Client: The target is a DUF960 family protein from Ruminococcus flavefaciens.

Target sequence: MVTKNNYISRGVDLSIPRELQLFIWRCMENLPELHDDVQIFELKQKGKLQRITHRTVEPDYRRNYDLSMEDPITQKIYVVEQKDFSTMLLASEA

Starting minibinder: SGELGRQAERVERKYGRPVRYYERALRRSSSREERAELRRQLRKARRRYSRQEKKVVKEYVAQQQ

Structure prediction before any mutation:
Amino acid sequence: MVTKNNYISRGVDLSIPRELQLFIWRCMENLPELHDDVQIFELKQKGKLQRITHRTVEPDYRRNYDLSMEDPITQKIYVVEQKDFSTMLLASEA
Amino acid sequence: SGELGRQAERVERKYGRPVRYYERALRRSSSREERAELRRQLRKARRRYSRQEKKVVKEYVAQQQ
């Protein structure tokens, strides 16, 4: 297996708990060989649960996960894959 | 907020609104035929929204090089 470098933006570093970052990277690792180069993760509070919606355009894919976490957060994250690396970004970021 | 943030907000206003409309309509509907049509429209709206998000993100990343 060839491992790409994984980068996070400053915004992700400052605002997304490491546990959620790792969960998102695991979702990336579980992608089929052919997949969209942009992956979208919506993080929402659902009571005491952390809802994560993972979706892509190609294929038209959407899956929800509910995780037990002490402090659920609301954020939207993009993971953009490039030839030699992947970057995790906040949707609100420039 | 930055350029990605501003463009993401624009996409949300224009393409997110139809998604929210069909999500609400589907929650209210009990008719099998109506629900089938609403699910079709929701899929279409969601796909349009995600495509625009992808376009904005890819343009942003390309400009960072």

Consultant: All the structures and binding outcomes discussed here are computed predictions, not measurements.

Client: The first candidate is Y60K. Binder Y60, in helix 2, rests against target A94. What does lysine do there?

Consultant: It is expected to make little difference, so the starting design remains the baseline. K60 still touches A94, and binder V57 gains contacts with target V80, L89 and A94. Lysine's long carbon chain may stand in for part of the ring.

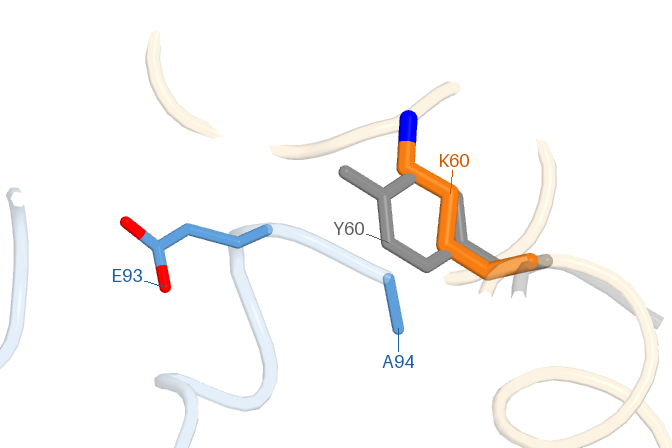
Y60K near target E93 and A94, with the old side chain gray, the new one orange and target residues blue. These views use one predicted model apiece and draw its polar contacts as dashes; only those that persist from model to model count as bonds in the text.

Client: What about G5N with E53W? Binder G5 grazes target A91, S92 and E93. Binder E53 forms salt bridges with target R55 and K76, lies against I40 and Y78, and hydrogen bonds to Y78.

Consultant: The pair is expected to hurt badly, and the binder can no longer be placed reliably. A bulky, uncharged ring would give up E53's salt bridges, a plausible cause, but the effects of the two mutations cannot be separated.

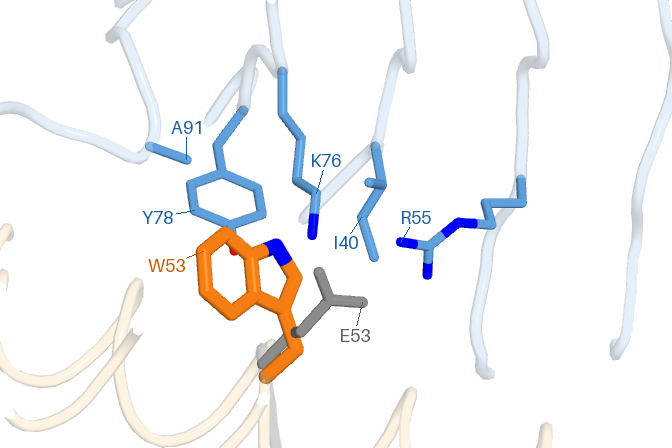
E53W, overlaid on the earlier pose, with target I40, R55, K76, Y78 and A91.

Client: Binder Y49 hydrogen bonds to target K76. How does Y49S fare?

Consultant: This mutation is expected to hurt. S49 makes no lasting contact with the target, probably because serine holds its hydroxyl too near the helix to reach as tyrosine does.

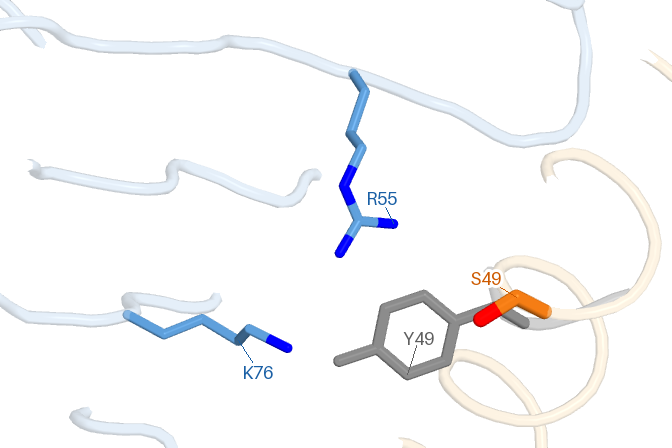
Y49S beside target R55 and K76.

Client: And V57N? The binder's V57 sits against target V38 and Y78.

Consultant: It is expected to hurt severely. No dependable binding arrangement emerges. Those two strand residues offer a largely nonpolar surface, where an amide would likely shed water without finding replacement hydrogen bonds.

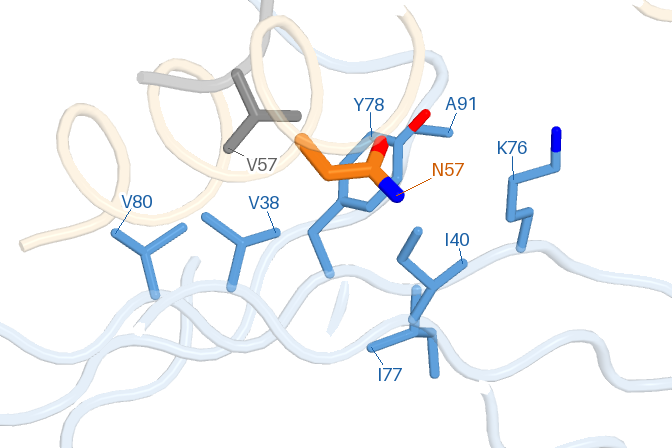
V57N, overlaid on the earlier pose, among target residues including V38, I40, Y78 and V80.

Client: Binder R46 leans on target R62, another positive residue. What happens with R46K?

Consultant: Lysine is expected to help, and this candidate becomes the baseline. K46 stays near R62 but stops pressing against it, which may ease an awkward contact. Nearby, binder R47 settles against target E58, binder R51 forms a salt bridge with E58, and binder S50 meets target V57. Binder R47, Y49 and S50 lose their polar links to target D60, K76 and R55, respectively, so the benefit may reflect the whole rearrangement.

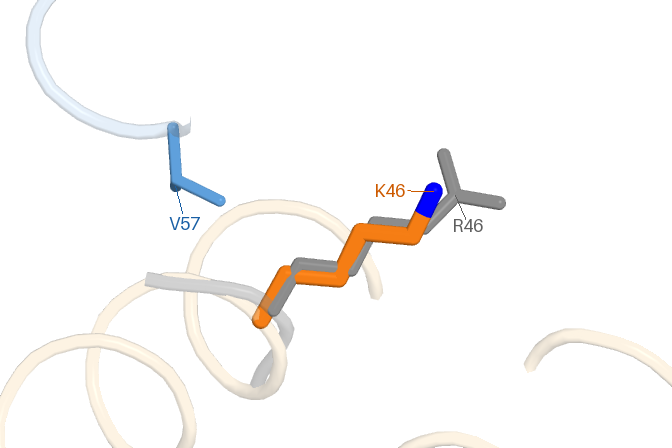
R46K near target V57, with the old binder overlaid on the new pose.

Client: In this baseline, binder E53 has a salt bridge to target K76, and both touches and hydrogen bonds to target Y78. What does E53V do?

Consultant: It is expected to hurt greatly, leaving the binder's placement uncertain. Valine can supply neither the charge nor the hydrogen bond, which suggests that this site wants a carboxylate.

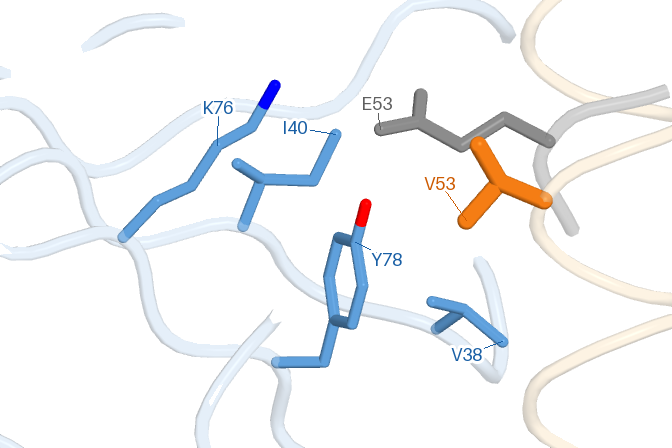
E53V with target V38, I40, K76 and Y78.

Client: Binder Y60 now touches target L89 and A94. How about Y60L?

Consultant: Leucine is expected to hurt a great deal, and no trustworthy pose results. Since lysine is tolerated in the starting design, this position may prefer a side chain with a polar end, though the contacts do not establish why.

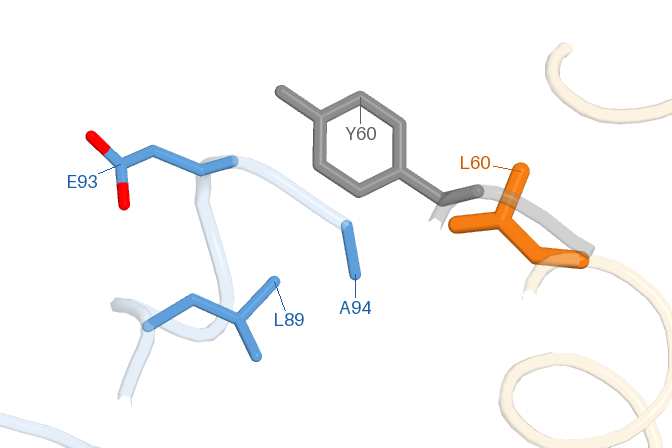
Y60L beside target L89, E93 and A94.

Client: Binder K54 lies along target D36 and V38 and forms a salt bridge with D36. What is the prediction for K54R?

Consultant: The swap is expected to hurt sharply. Yet R54 keeps those contacts, reaches target V57 and adds a salt bridge to target D37. Elsewhere, binder Y49 and E53 regain links to target K76 and R55, while binder R47 and V61 lose their packing against target E58 and L89. Arginine's broader tip may disturb the fit, but the contacts hardly explain so large a loss.

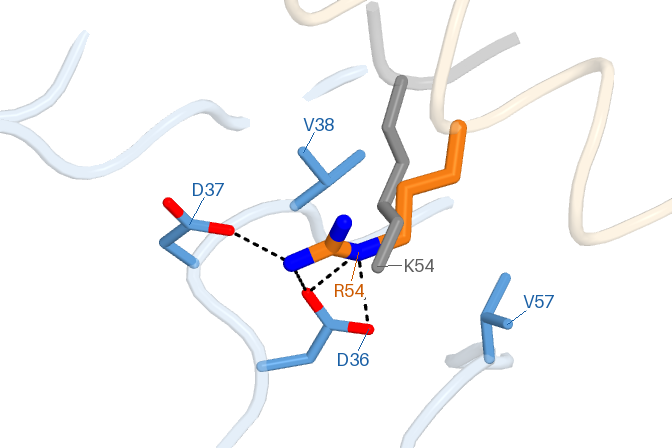
K54R among target D36, D37, V38 and V57.

Client: Over in helix 1, binder E3 rests on target A94. What comes of E3K?

Consultant: Reversing the charge is expected to help, so E3K joins R46K in the baseline. K3 only brushes target A91 and S92, but binder A8 gains a backbone hydrogen bond with target A94. Removing a negative charge may let this helix settle more comfortably by the target's acidic end, around E93.

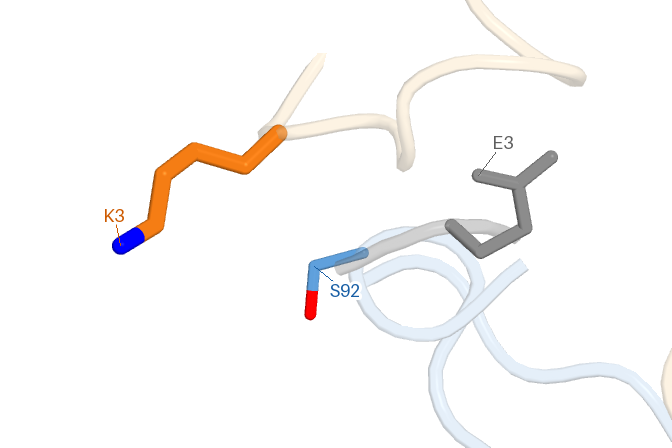
E3K near target S92, with the old binder overlaid on the new pose.

Client: Binder S50 sits against target V57. How does S50F compare?

Consultant: It is expected to hurt. F50 reaches target D36, I40, T56, V57 and E58, but wider contact need not mean a better fit. The ring may be shielding the acidic D36 and E58 from water.

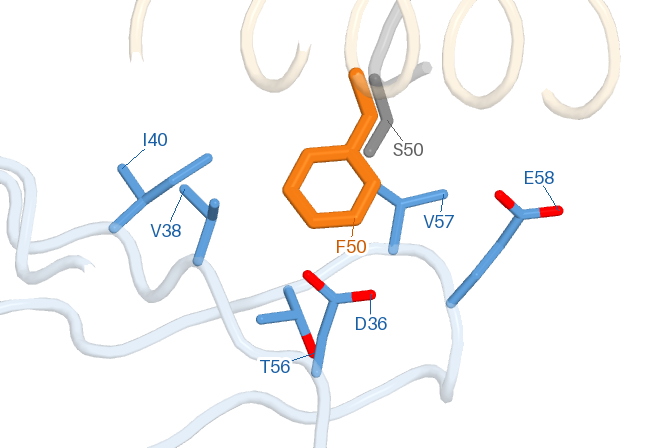
S50F amid target D36, V38, I40, T56, V57 and E58.

Client: Binder K46 is still close to target R62. What if K46R restores arginine now that K3 is present?

Consultant: Going back is expected to hurt. R46 presses on R62 again and the binder shifts. Several of the starting polar contacts return, but binder A8 loses its backbone bond, and binder R47 and S50 lose their packing against target E58 and V57. This supports the idea that arginine here steers the binder into a less favorable position.

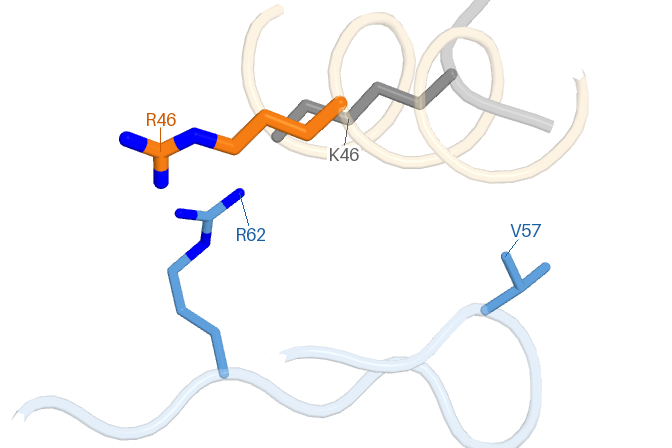
K46R with target V57 and R62.

Client: Binder R51 forms a salt bridge with target E58. What does R51Q change?

Consultant: It is expected neither to help nor to hurt, and the baseline stays. Q51 only skims E58, suggesting that the salt bridge contributes little.

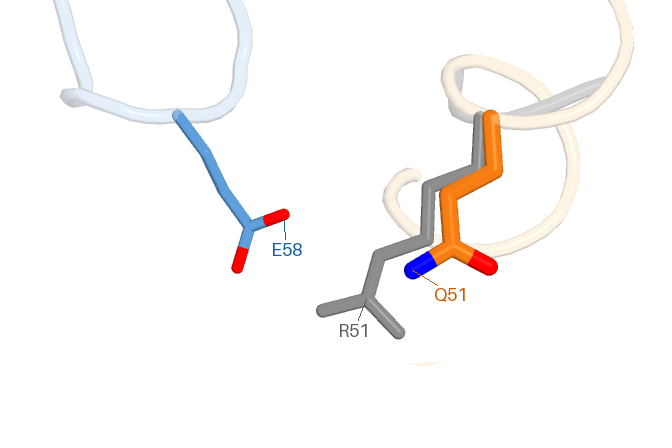
R51Q beside target E58.

Client: And R51K, which keeps a positive charge in place of the arginine paired with target E58?

Consultant: No real change is expected, so R51 remains. K51 has no persistent target contact, again implying that this pairing is dispensable, perhaps because water competes well for both charges.

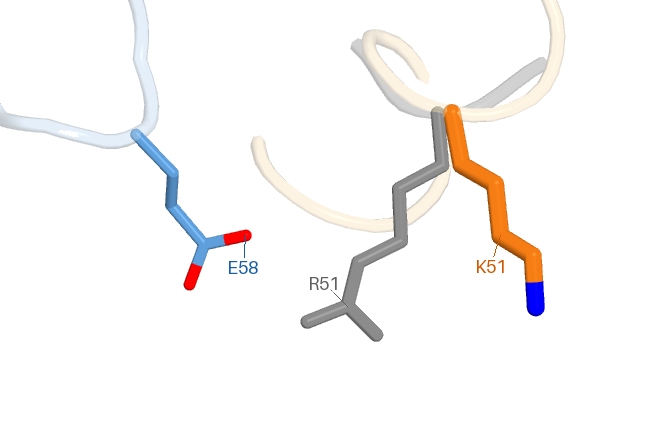
R51K beside target E58.

Client: How does K54R fare on the baseline containing K3? Binder K54 still touches target V38 and pairs with target D36.

Consultant: Once more it is expected to hurt badly. R54 again adds target D37 and V57 to its partners, and polar links to target R55 and K76 return. However, binder A8 loses its backbone bond, and binder R47 and S50 lose their packing. The same losses accompany K46R, so both arginines may favor a similar, poorer fit.

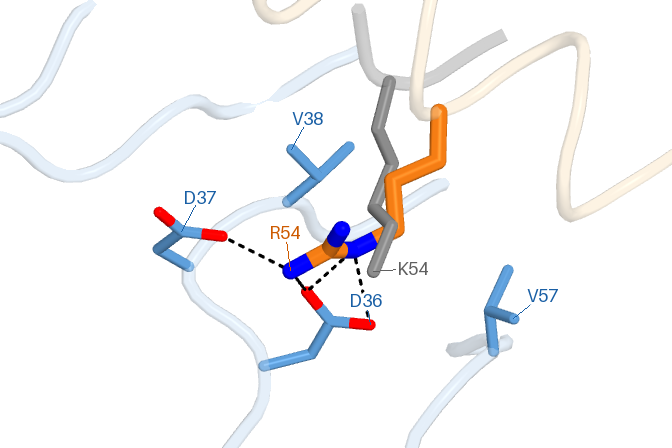
K54R with target D36, D37, V38 and V57.

Client: Consider L4M with Y60S. Binder L4 lightly touches target A91 and S92, while binder Y60 lies against target L89, E93 and A94.

Consultant: Together they are expected to be about neutral, and neither is kept. M4 has no stable target contact, while S60 touches A94 and hydrogen bonds to the backbone of E93. That bond may offset the missing ring, consistent with a preference for polar groups at position 60, although L4M clouds the comparison.

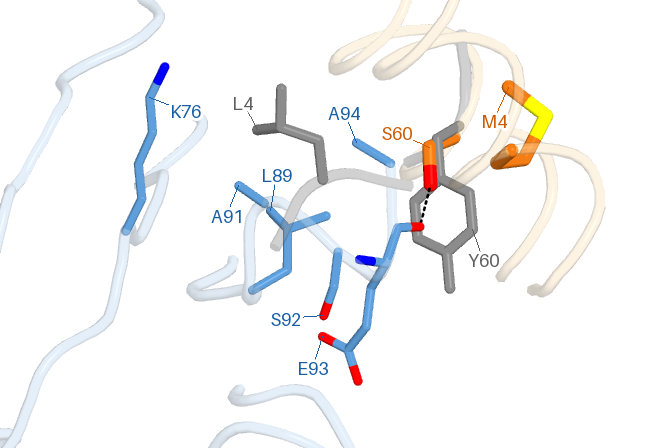
Y60S and L4M with target K76, L89, A91, S92, E93 and A94.

Client: What of K3E with E53A? Binder K3 grazes target A91 and S92, and binder E53 holds target K76 and Y78.

Consultant: This combination is expected to hurt heavily. Binder E3 and A53 make only glancing contact with target A94 and V57, respectively. Binder Y49 and K54 gain contact with target V57, but the A8 backbone bond and contacts with target E58 are lost. Both mutations probably contribute, since one undoes a favorable change and the other removes the carboxylate serving K76 and Y78.

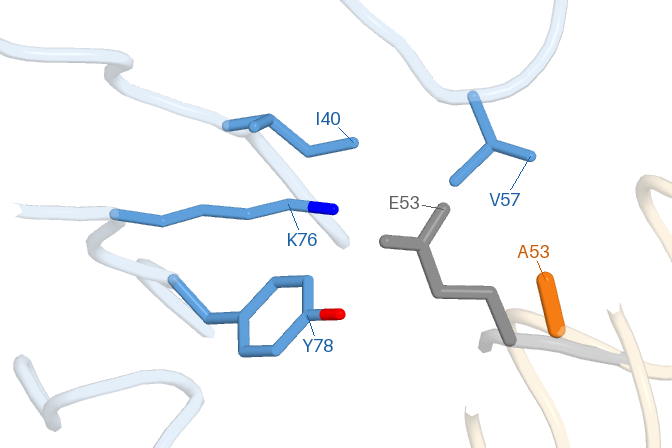
E53A near target I40, V57, K76 and Y78.

Client: K46S removes the binder's positive charge next to target R62. How does that turn out?

Consultant: Serine is expected to hurt considerably more than a little: the predicted loss is large. S46 hydrogen bonds to R62 and the binder moves. Binder E12 pairs with target K76, and binder R47 trades packing for polar links to target V57 and E58, while the A8 backbone bond and S50 packing disappear. Relieving repulsion is evidently not enough. Lysine may suit this position because it supports the baseline's placement without engaging R62 directly.

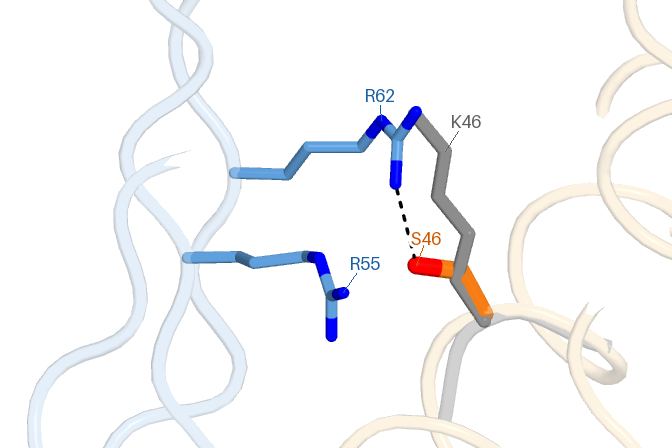
K46S near target R55 and R62, with the old binder overlaid on the new pose.

Client: How about A8L with R43Q? Binder A8 has that backbone hydrogen bond to target A94, and binder R43 has no consistent target contact.

Consultant: The pair is expected to help, and both enter the baseline. L8 gives up the backbone bond and nestles against target Y78 and A91, while Q43 still has no regular partner. Binder K3 and L4 gain backbone hydrogen bonds with target E93, which L4 also rests on, and binder Y60 stops packing against target A94. Leucine covering a nonpolar patch is a plausible reason, but no candidate separates it from R43Q.

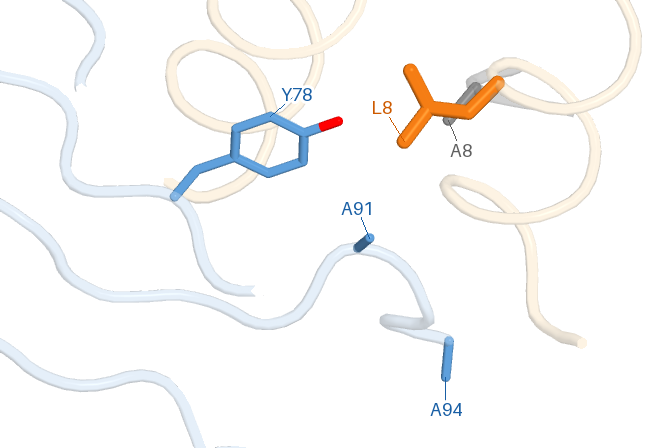
A8L with target Y78, A91 and A94.

Client: Which design comes out best overall?

Consultant: The one carrying E3K, A8L, R43Q and R46K. It is predicted to bind far better than the starting design, and its interface is modelled with confidence.

Final sequence: SGKLGRQLERVERKYGRPVRYYERALRRSSSREERAELRRQLQKAKRRYSRQEKKVVKEYVAQQQ

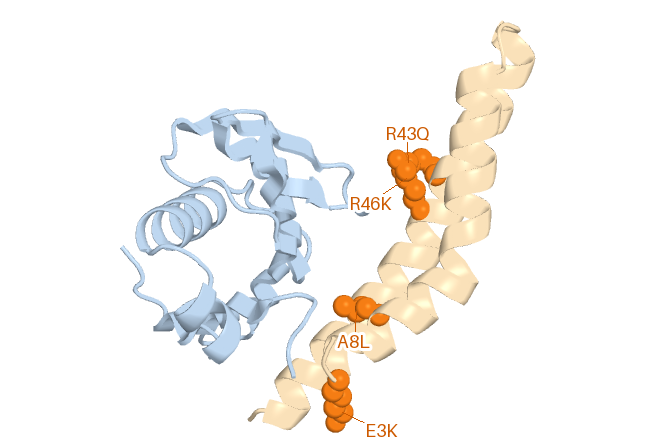
The final complex, with the target pale blue, the binder pale orange and side chains that differ from the start as orange spheres.

Client: So what does this target want from a binder?

Consultant: On helix 2, the predictions favor glutamate at 53 for target K76 and Y78, lysine at 54 for target D36 and V38, and nonpolar valine at 57 against target Y78. They also prefer lysine at 46, tyrosine over serine at 49, and small serine over phenylalanine at 50. Binder K58 pairs with target D37, binder V61 covers target V80 and L89, and binder Q65 meets target Q82 and F85, though no candidate varies these. Position 51 is forgiving, and position 60 seems to accept side chains with a polar end.

On helix 1, they favor lysine over glutamate at 3 and, less certainly, leucine at 8, with backbone hydrogen bonds to target A91 and E93. They argue against arginine at 46 or 54, serine at 46, losing the carboxylate at 53, asparagine at 57 and leucine at 60. An added contact is no guarantee of better predicted binding when it changes how the rest of the binder sits.